Designing a minibinder against DNA gyrase subunit A

The target is DNA gyrase subunit A from Nocardioides sp. 616.

Target sequence: MRDRDSEISASAQLQLARDELLVVEAVEAAASNAHGVLDVLLTSSDAESAVEALQEQFGLTQIQAHVVMDMQFRRVTQIERRKFRERCEALIERIRDIEAQTHRS

Starting binder sequence: MSREEKKEQVTEYYRDHLMAFLRGEEEGDFSMKDVFGDPEQREKIAERTAARLLKEKGYNSFEEFAEAIVEEEEQ

Backbone model:
Amino acid sequence: MRDRDSEISASAQLQLARDELLVVEAVEAAASNAHGVLDVLLTSSDAESAVEALQEQFGLTQIQAHVVMDMQFRRVTQIERRKFRERCEALIERIRDIEAQTHRS
Amino acid sequence: MSREEKKEQVTEYYRDHLMAFLRGEEEGDFSMKDVFGDPEQREKIAERTAARLLKEKGYNSFEEFAEAIVEEEEQ
Repeated sequence: MRDRDSEISASAQLQLARDELLVVEAVEAAASNAHGVLDVLLTSSDAESAVEALQEQFGLTQIQAHVVMDMQFRRVTQIERRKFRERCEALIERIRDIEAQTHRS
Repeated sequence: MSREEKKEQVTEYYRDHLMAFLRGEEEGDFSMKDVFGDPEQREKIAERTAARLLKEKGYNSFEEFAEAIVEEEEQ
């Protein structure tokens, strides 16, 4: 059996899925609370201060705050927010599947 | 498979998939390409985001990260 090709490290698969989730969660959170994000930006003196404020006020990591800062404003519409939530749910399921596979291995 | 071959495999897997995700090269309804804007900006943002992810984990390269994964699994 060629399980060797599927033997890509479960740890690597898990880290990848978690990193993707980290990024998409930031986008989803920002899109779901765009008023709060905009308020932070409008009250911050510069981009560095905004990154720090996003971390503090939204509980985001530094990476996530940067993702939010790089986000196109057009992505906060209802359709886009739904897509972000669906992707988060899919990644959460993938992580659970990988973790279950690791325990059975 | 040698340790070096395992490291290379992990490096290629994580790097290629993460960069495809950040560049918005995935198929399907969701894609990061619509999040980060035009192609030139997407590439720069993808590179910086990947570097930040690696740095948060304590690594300066995909290869260092992959080495740590291989070491951990050999325990």

All structures here are computer models, and the binding outcomes drawn from them are predictions, not measurements.

The first mutant carries the binder edits Y14M and L53V, and its predicted affinity is lower than that of the reference, meaning the best design so far, on which each mutant is built. In the binder's first helix, Y14 hydrogen bonds to target D19. Methionine keeps the packing on target Q15 and L16 and adds A12, but has no hydroxyl for that bond. In the second helix, V53 touches target D19 and I63 just as leucine does, so the missing bond is a plausible cause.

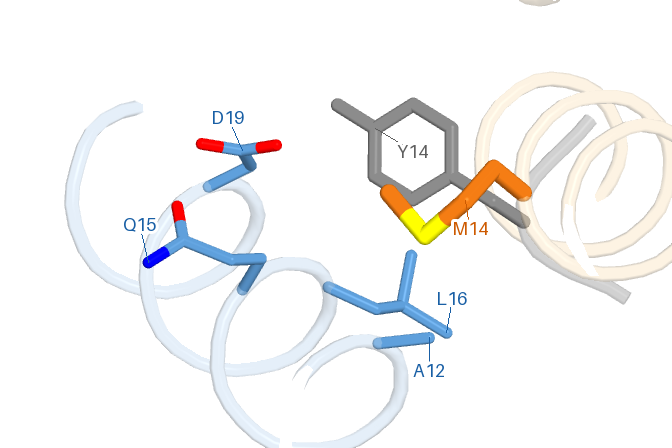
Y14M beside target A12, Q15, L16 and D19, with the old side chain in gray, the new one in orange and target residues in blue. Only one of the repeated predictions is pictured each time, with dashes for its possible hydrogen bonds; the discussion ignores those that don't recur across predictions.

Swapping in F30W and L53W is expected to leave a far weaker binder. In the binder's loop, W30 keeps the phenylalanine's contacts with target V24, F84 and R87 and adds K83, while W53 extends its reach to target L22 and V23. The added contacts do not explain the drop, though tryptophan may be too bulky at one or both sites.

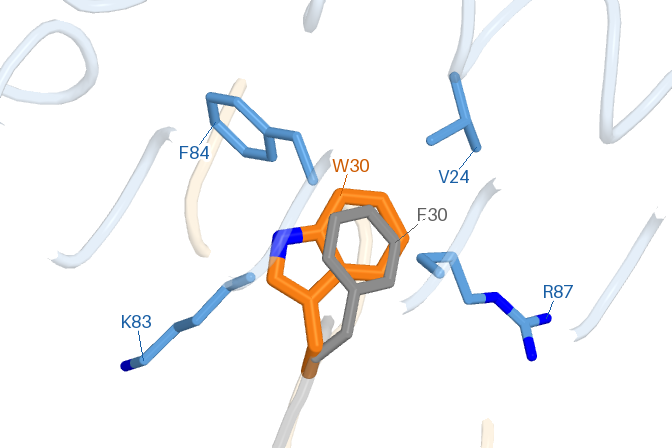
F30W with target V24, K83, F84 and R87.

Introduced together, Y13I, Y14K and E26M severely compromise predicted affinity. The mutant cannot be placed reliably on the target, so its contacts are unknown. In the reference, the two tyrosines cover a stretch of the target from I8 to D19, and loop residue E26 forms a salt bridge with target R87. Losing both rings and the charge may remove too much support at once.

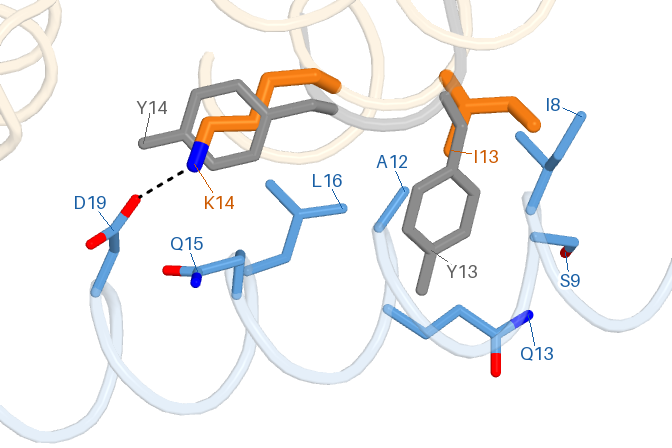
Y13I and Y14K with target I8, A12, Q13, Q15, L16 and D19.

With I45K and R52H, the binder's modeled hold is neither tighter nor looser, and the starting design remains the reference. Both edits lie in the second helix. K45 rests against target D70 as isoleucine does, without forming a salt bridge. H52 keeps the arginine's packing on target I63 and H66 but loses its hydrogen bond to H66, suggesting that this bond is dispensable or compensated for.

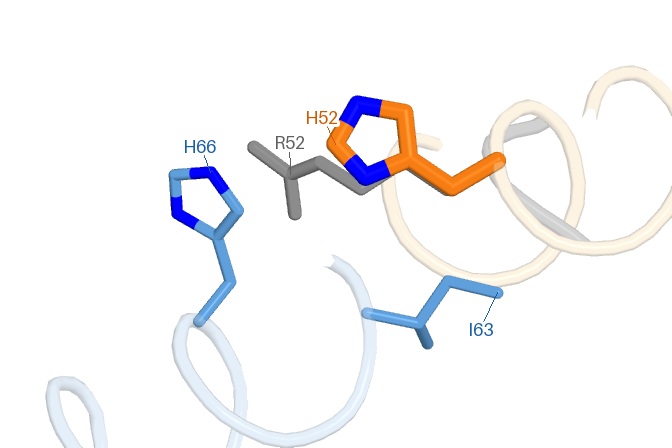
R52H with target I63 and H66.

The combination of E26L, K57Q and E72R seems to hurt binding in the model. Neutral side chains replace the charges that pair binder E26 with target R87 and binder K57 with target D19. L26 only grazes target E20, Q57 lies against target Q15, and position 72 stays marginal to the interface. The lost salt bridges are the likeliest cost.

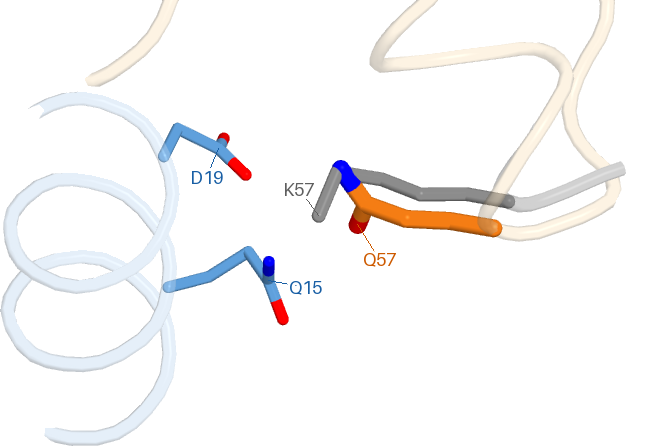
K57Q with target Q15 and D19.

The complex bearing F21L and L22R is predicted to be far looser than the reference, and the model settles on no dependable arrangement. In the reference's first helix, F21 lies across target E20, V23 and V24, while L22 brushes V23. A smaller side chain and a new charge probably suit this valine patch poorly, though their effects cannot be separated.

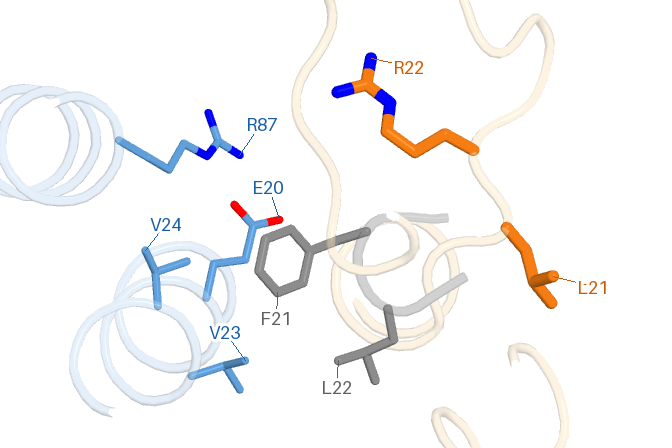
F21L and L22R laid onto the reference's pose, with target E20, V23, V24 and R87.

The F30L, V35I and F65Y mutant shows a large reduction in computed affinity. In the loop, L30 loses the ring's packing on target V24, F84 and R87. I35 keeps its backbone hydrogen bond with target Q72 but no longer nestles against V27, M71 and F84. Y65, in the third helix, gains a hydrogen bond to target Q15, apparently too little to offset the lost hydrophobic fit.

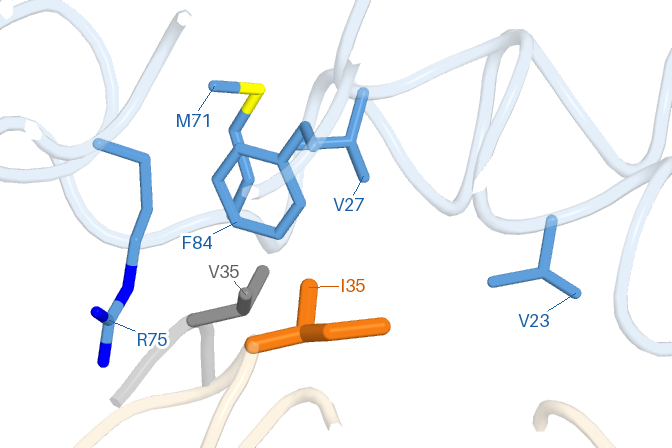
V35I with target V23, V27, M71, R75 and F84.

Swapping in Y13Q, F21L and F30K is predicted to weaken binding greatly. Q13 still touches target I8 but gives up A12, Q13 and L16. Binder L21 keeps the phenylalanine's partners, whereas K30 finds no lasting contact. The binder also shifts, and its E26 trades target R87 for R75. Broad aromatic surfaces may be helping to hold the original arrangement.

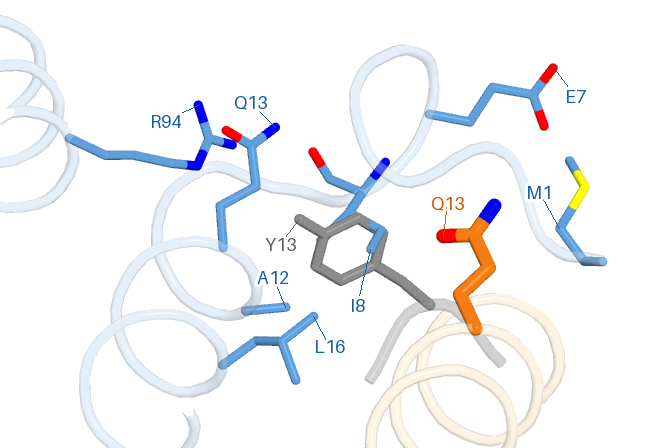
Y13Q with target residues including I8, A12, Q13 and L16.

Introduced into the second helix, I45V and T49I improve predicted affinity. T49 barely reaches target V23 and V67, whereas the larger, nonpolar isoleucine packs against V67. V45 preserves the contact with target D70, and the backbone of binder K33 gains a hydrogen bond to target R75. A better hydrophobic match at position 49 is a reasonable explanation, but neither edit is tested alone. Both enter the reference.

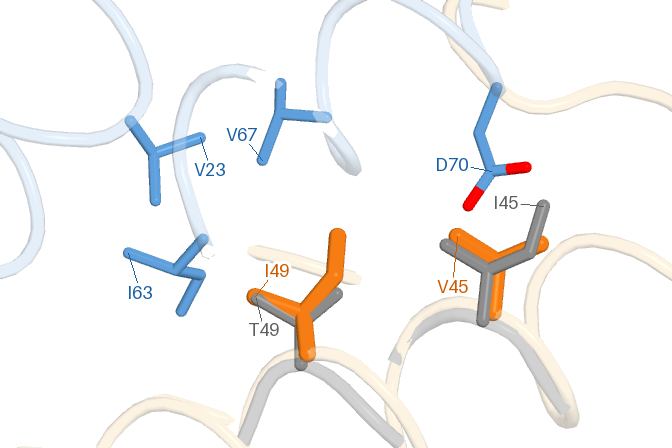
T49I and I45V with target V23, I63, V67 and D70.

With D34G, K57R and I69E, the modeled hold is tighter, and this mutant becomes the reference. In the third helix, I69 only packs on target S11 and A12, while glutamate can accept a hydrogen bond from S11. R57 retains the lysine's bonds to target Q15 and D19 and adds packing on Q15. These gains may outweigh the losses in the loop, where G34 gives up a salt bridge to target R74 and binder F30 leaves target K83 and F84.

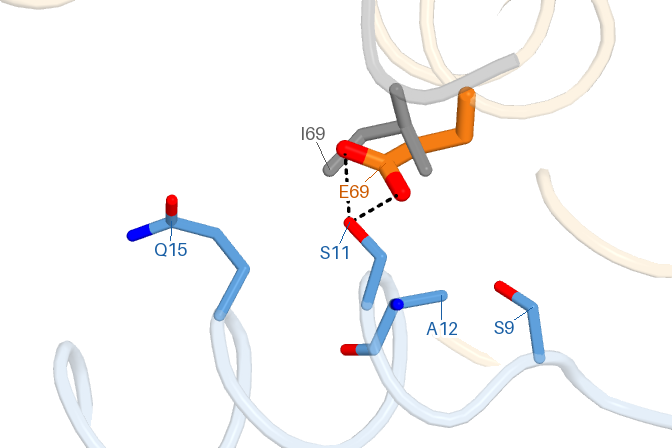
I69E with target S9, S11, A12 and Q15.

Pairing Q9E with R57K seems to help predicted binding, and both edits carry forward. In the first helix, Q9 hydrogen bonds to the backbone of target R4. Glutamate instead forms a salt bridge with that arginine and still touches target I8, perhaps enough to offset the nearby negative charge of target E7. Position 57 returns to lysine with its bonds to target Q15 and D19 intact, and binder D29 gains a salt bridge with target R87.

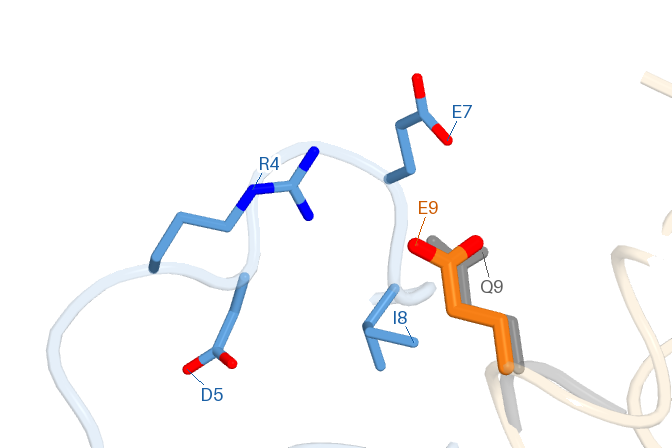
Q9E with target R4, D5, E7 and I8.

A complex carrying D29S and K57F is expected to be much looser than the reference. Serine loses the loop aspartate's pairing with target R87. Phenylalanine only skims target Q15 and D19, unable to supply the lysine's hydrogen bond or salt bridge. As with the mutant containing K57Q, removing complementary charges appears costly.

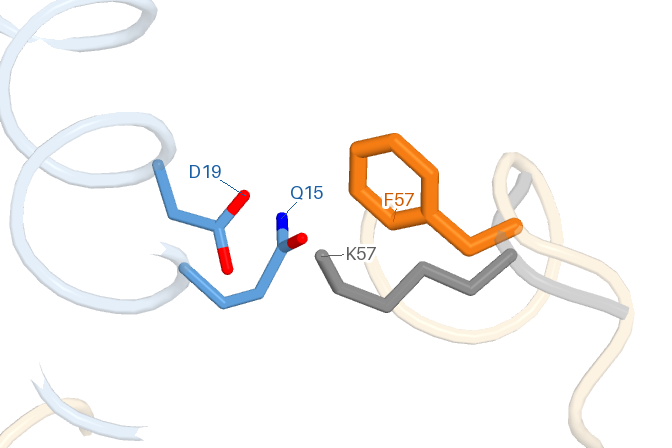
K57F with target Q15 and D19.

Together, E9R and I49R reduce predicted affinity. R9 pairs with target E7 in place of R4 and leaves I8. R49 keeps target V67, adds I63 and forms a salt bridge with D70. However, the binder shifts, separating its L22 from target V23 and its E26 from target R87. The new salt bridges may come at the expense of the wider fit.

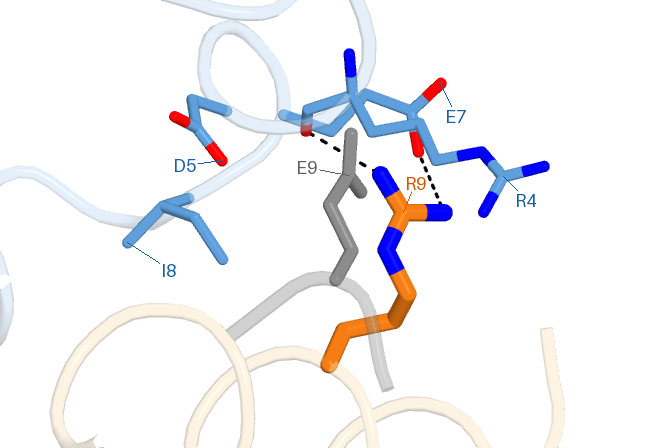
E9R with target R4, D5, E7 and I8.

Swapping in R52E, F65K and E69D leaves a far weaker binder in the model. E52 keeps the arginine's contacts with target I63 and H66 despite the reversed charge. K65 replaces aromatic packing on target Q15 with a hydrogen bond, and the shorter D69 holds Q15 but loses target S11 and A12. Binder D29 also parts from target R87, so no single cause stands out.

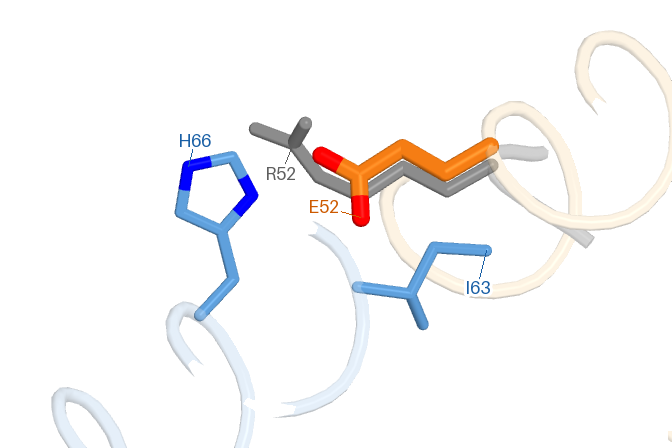
R52E with target I63 and H66.

Introduced into the loop, E26L and S31E sharply lower computed affinity. L26 cannot form the salt bridge to target R87, and E31 loses both the backbone hydrogen bond to target R75 and the contact with K83. The binder moves, and its D29 lets go of R87 too, suggesting that these polar contacts jointly position the loop.

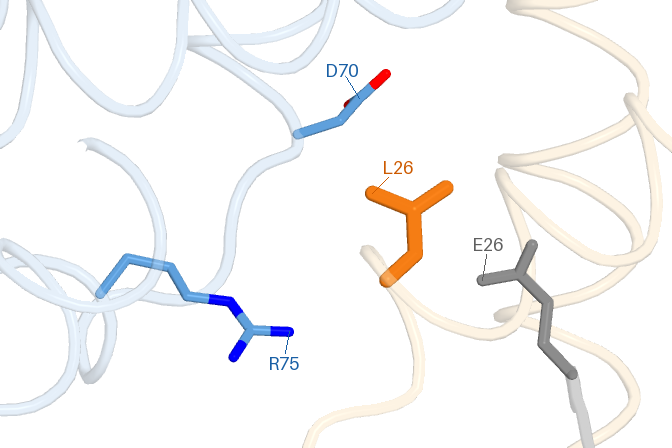
E26L with target D70 and R75, with the reference binder laid onto the mutant's pose.

With Y13R and E26W, the predicted hold is much looser. R13 keeps target I8 and hydrogen bonds to the backbone of E7, but abandons target Q13 and L16. W26 has no stable partner to replace target R87. The new bond probably cannot repay the lost ring packing and salt bridge.

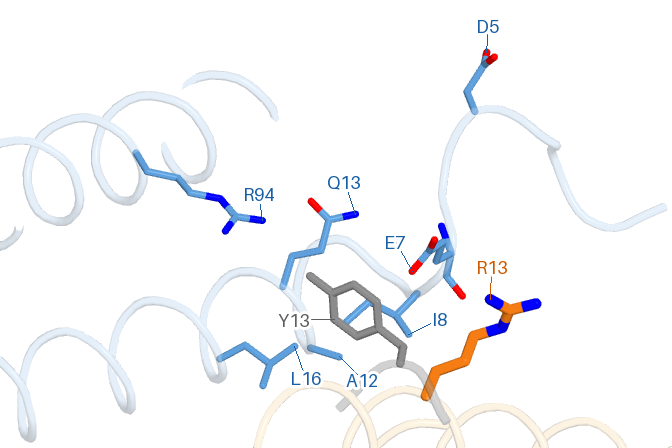
Y13R with target residues including E7, I8, Q13 and L16.

The set E12D, E56A and E69I seems binding-neutral in the model, so the reference stays. Binder position 12 makes no consistent contact either way, and A56 retains only a light touch on target I63. I69 packs on target S11 without the glutamate's hydrogen bonds, while binder E73 gains one to target S9. The bonds made by E69 therefore look replaceable.

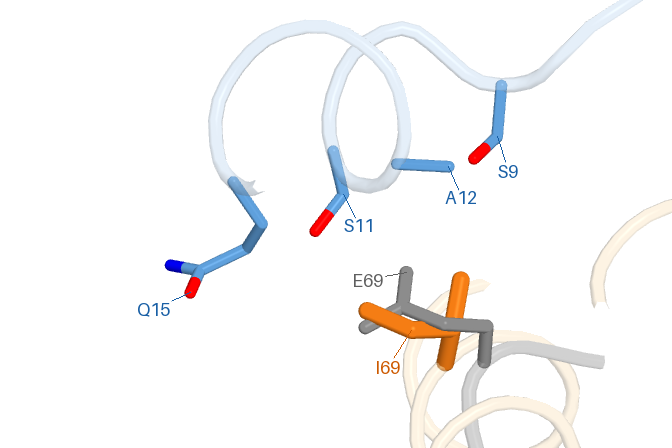
E69I with target S9, S11, A12 and Q15.

The best design overall is the reference established by Q9E and R57K. It differs from the start by Q9E, D34G, I45V, T49I and I69E, and is predicted to bind far better, with a confidently modeled interface.

Final binder sequence: MSREEKKEEVTEYYRDHLMAFLRGEEEGDFSMKGVFGDPEQREKVAERIAARLLKEKGYNSFEEFAEAEVEEEEQ

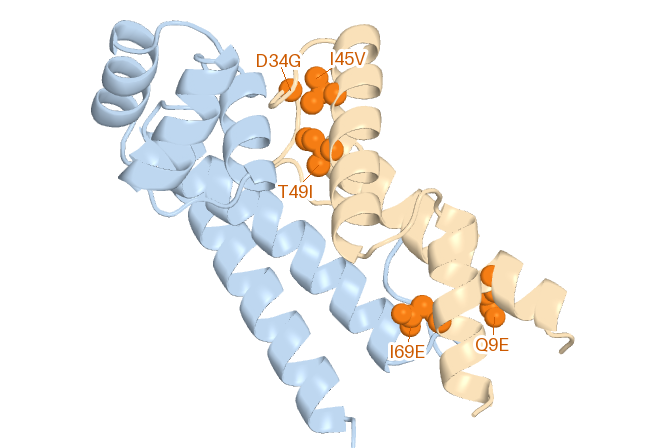
The final complex, with the target in pale blue, the binder in pale orange and side chains that differ from the start as orange spheres.

Since every mutant combines edits, preferences at single positions are inferences. The predictions favor aromatic residues along the binder's first helix: Y13 against target I8, Q13 and L16, Y14 bonding to target D19, and F21 beside target V23. They also favor modest hydrophobic side chains at V35, against target V27, M71 and F84, and at I49, against target V67. Phenylalanine looks safest at binder position 30, although it is not a steady contact in the final model.

Around that packing, the predictions favor matched charges: an acid at binder position 9 for target R4, acids at 26 and 29 for target R87, and lysine or arginine at 57 for target D19. Binder positions 12, 45, 56 and 69 appear more forgiving. The models argue against removing the aromatic rings, neutralizing those charges, putting tryptophans at both 30 and 53, or adding salt bridges that come with a shift away from established contacts.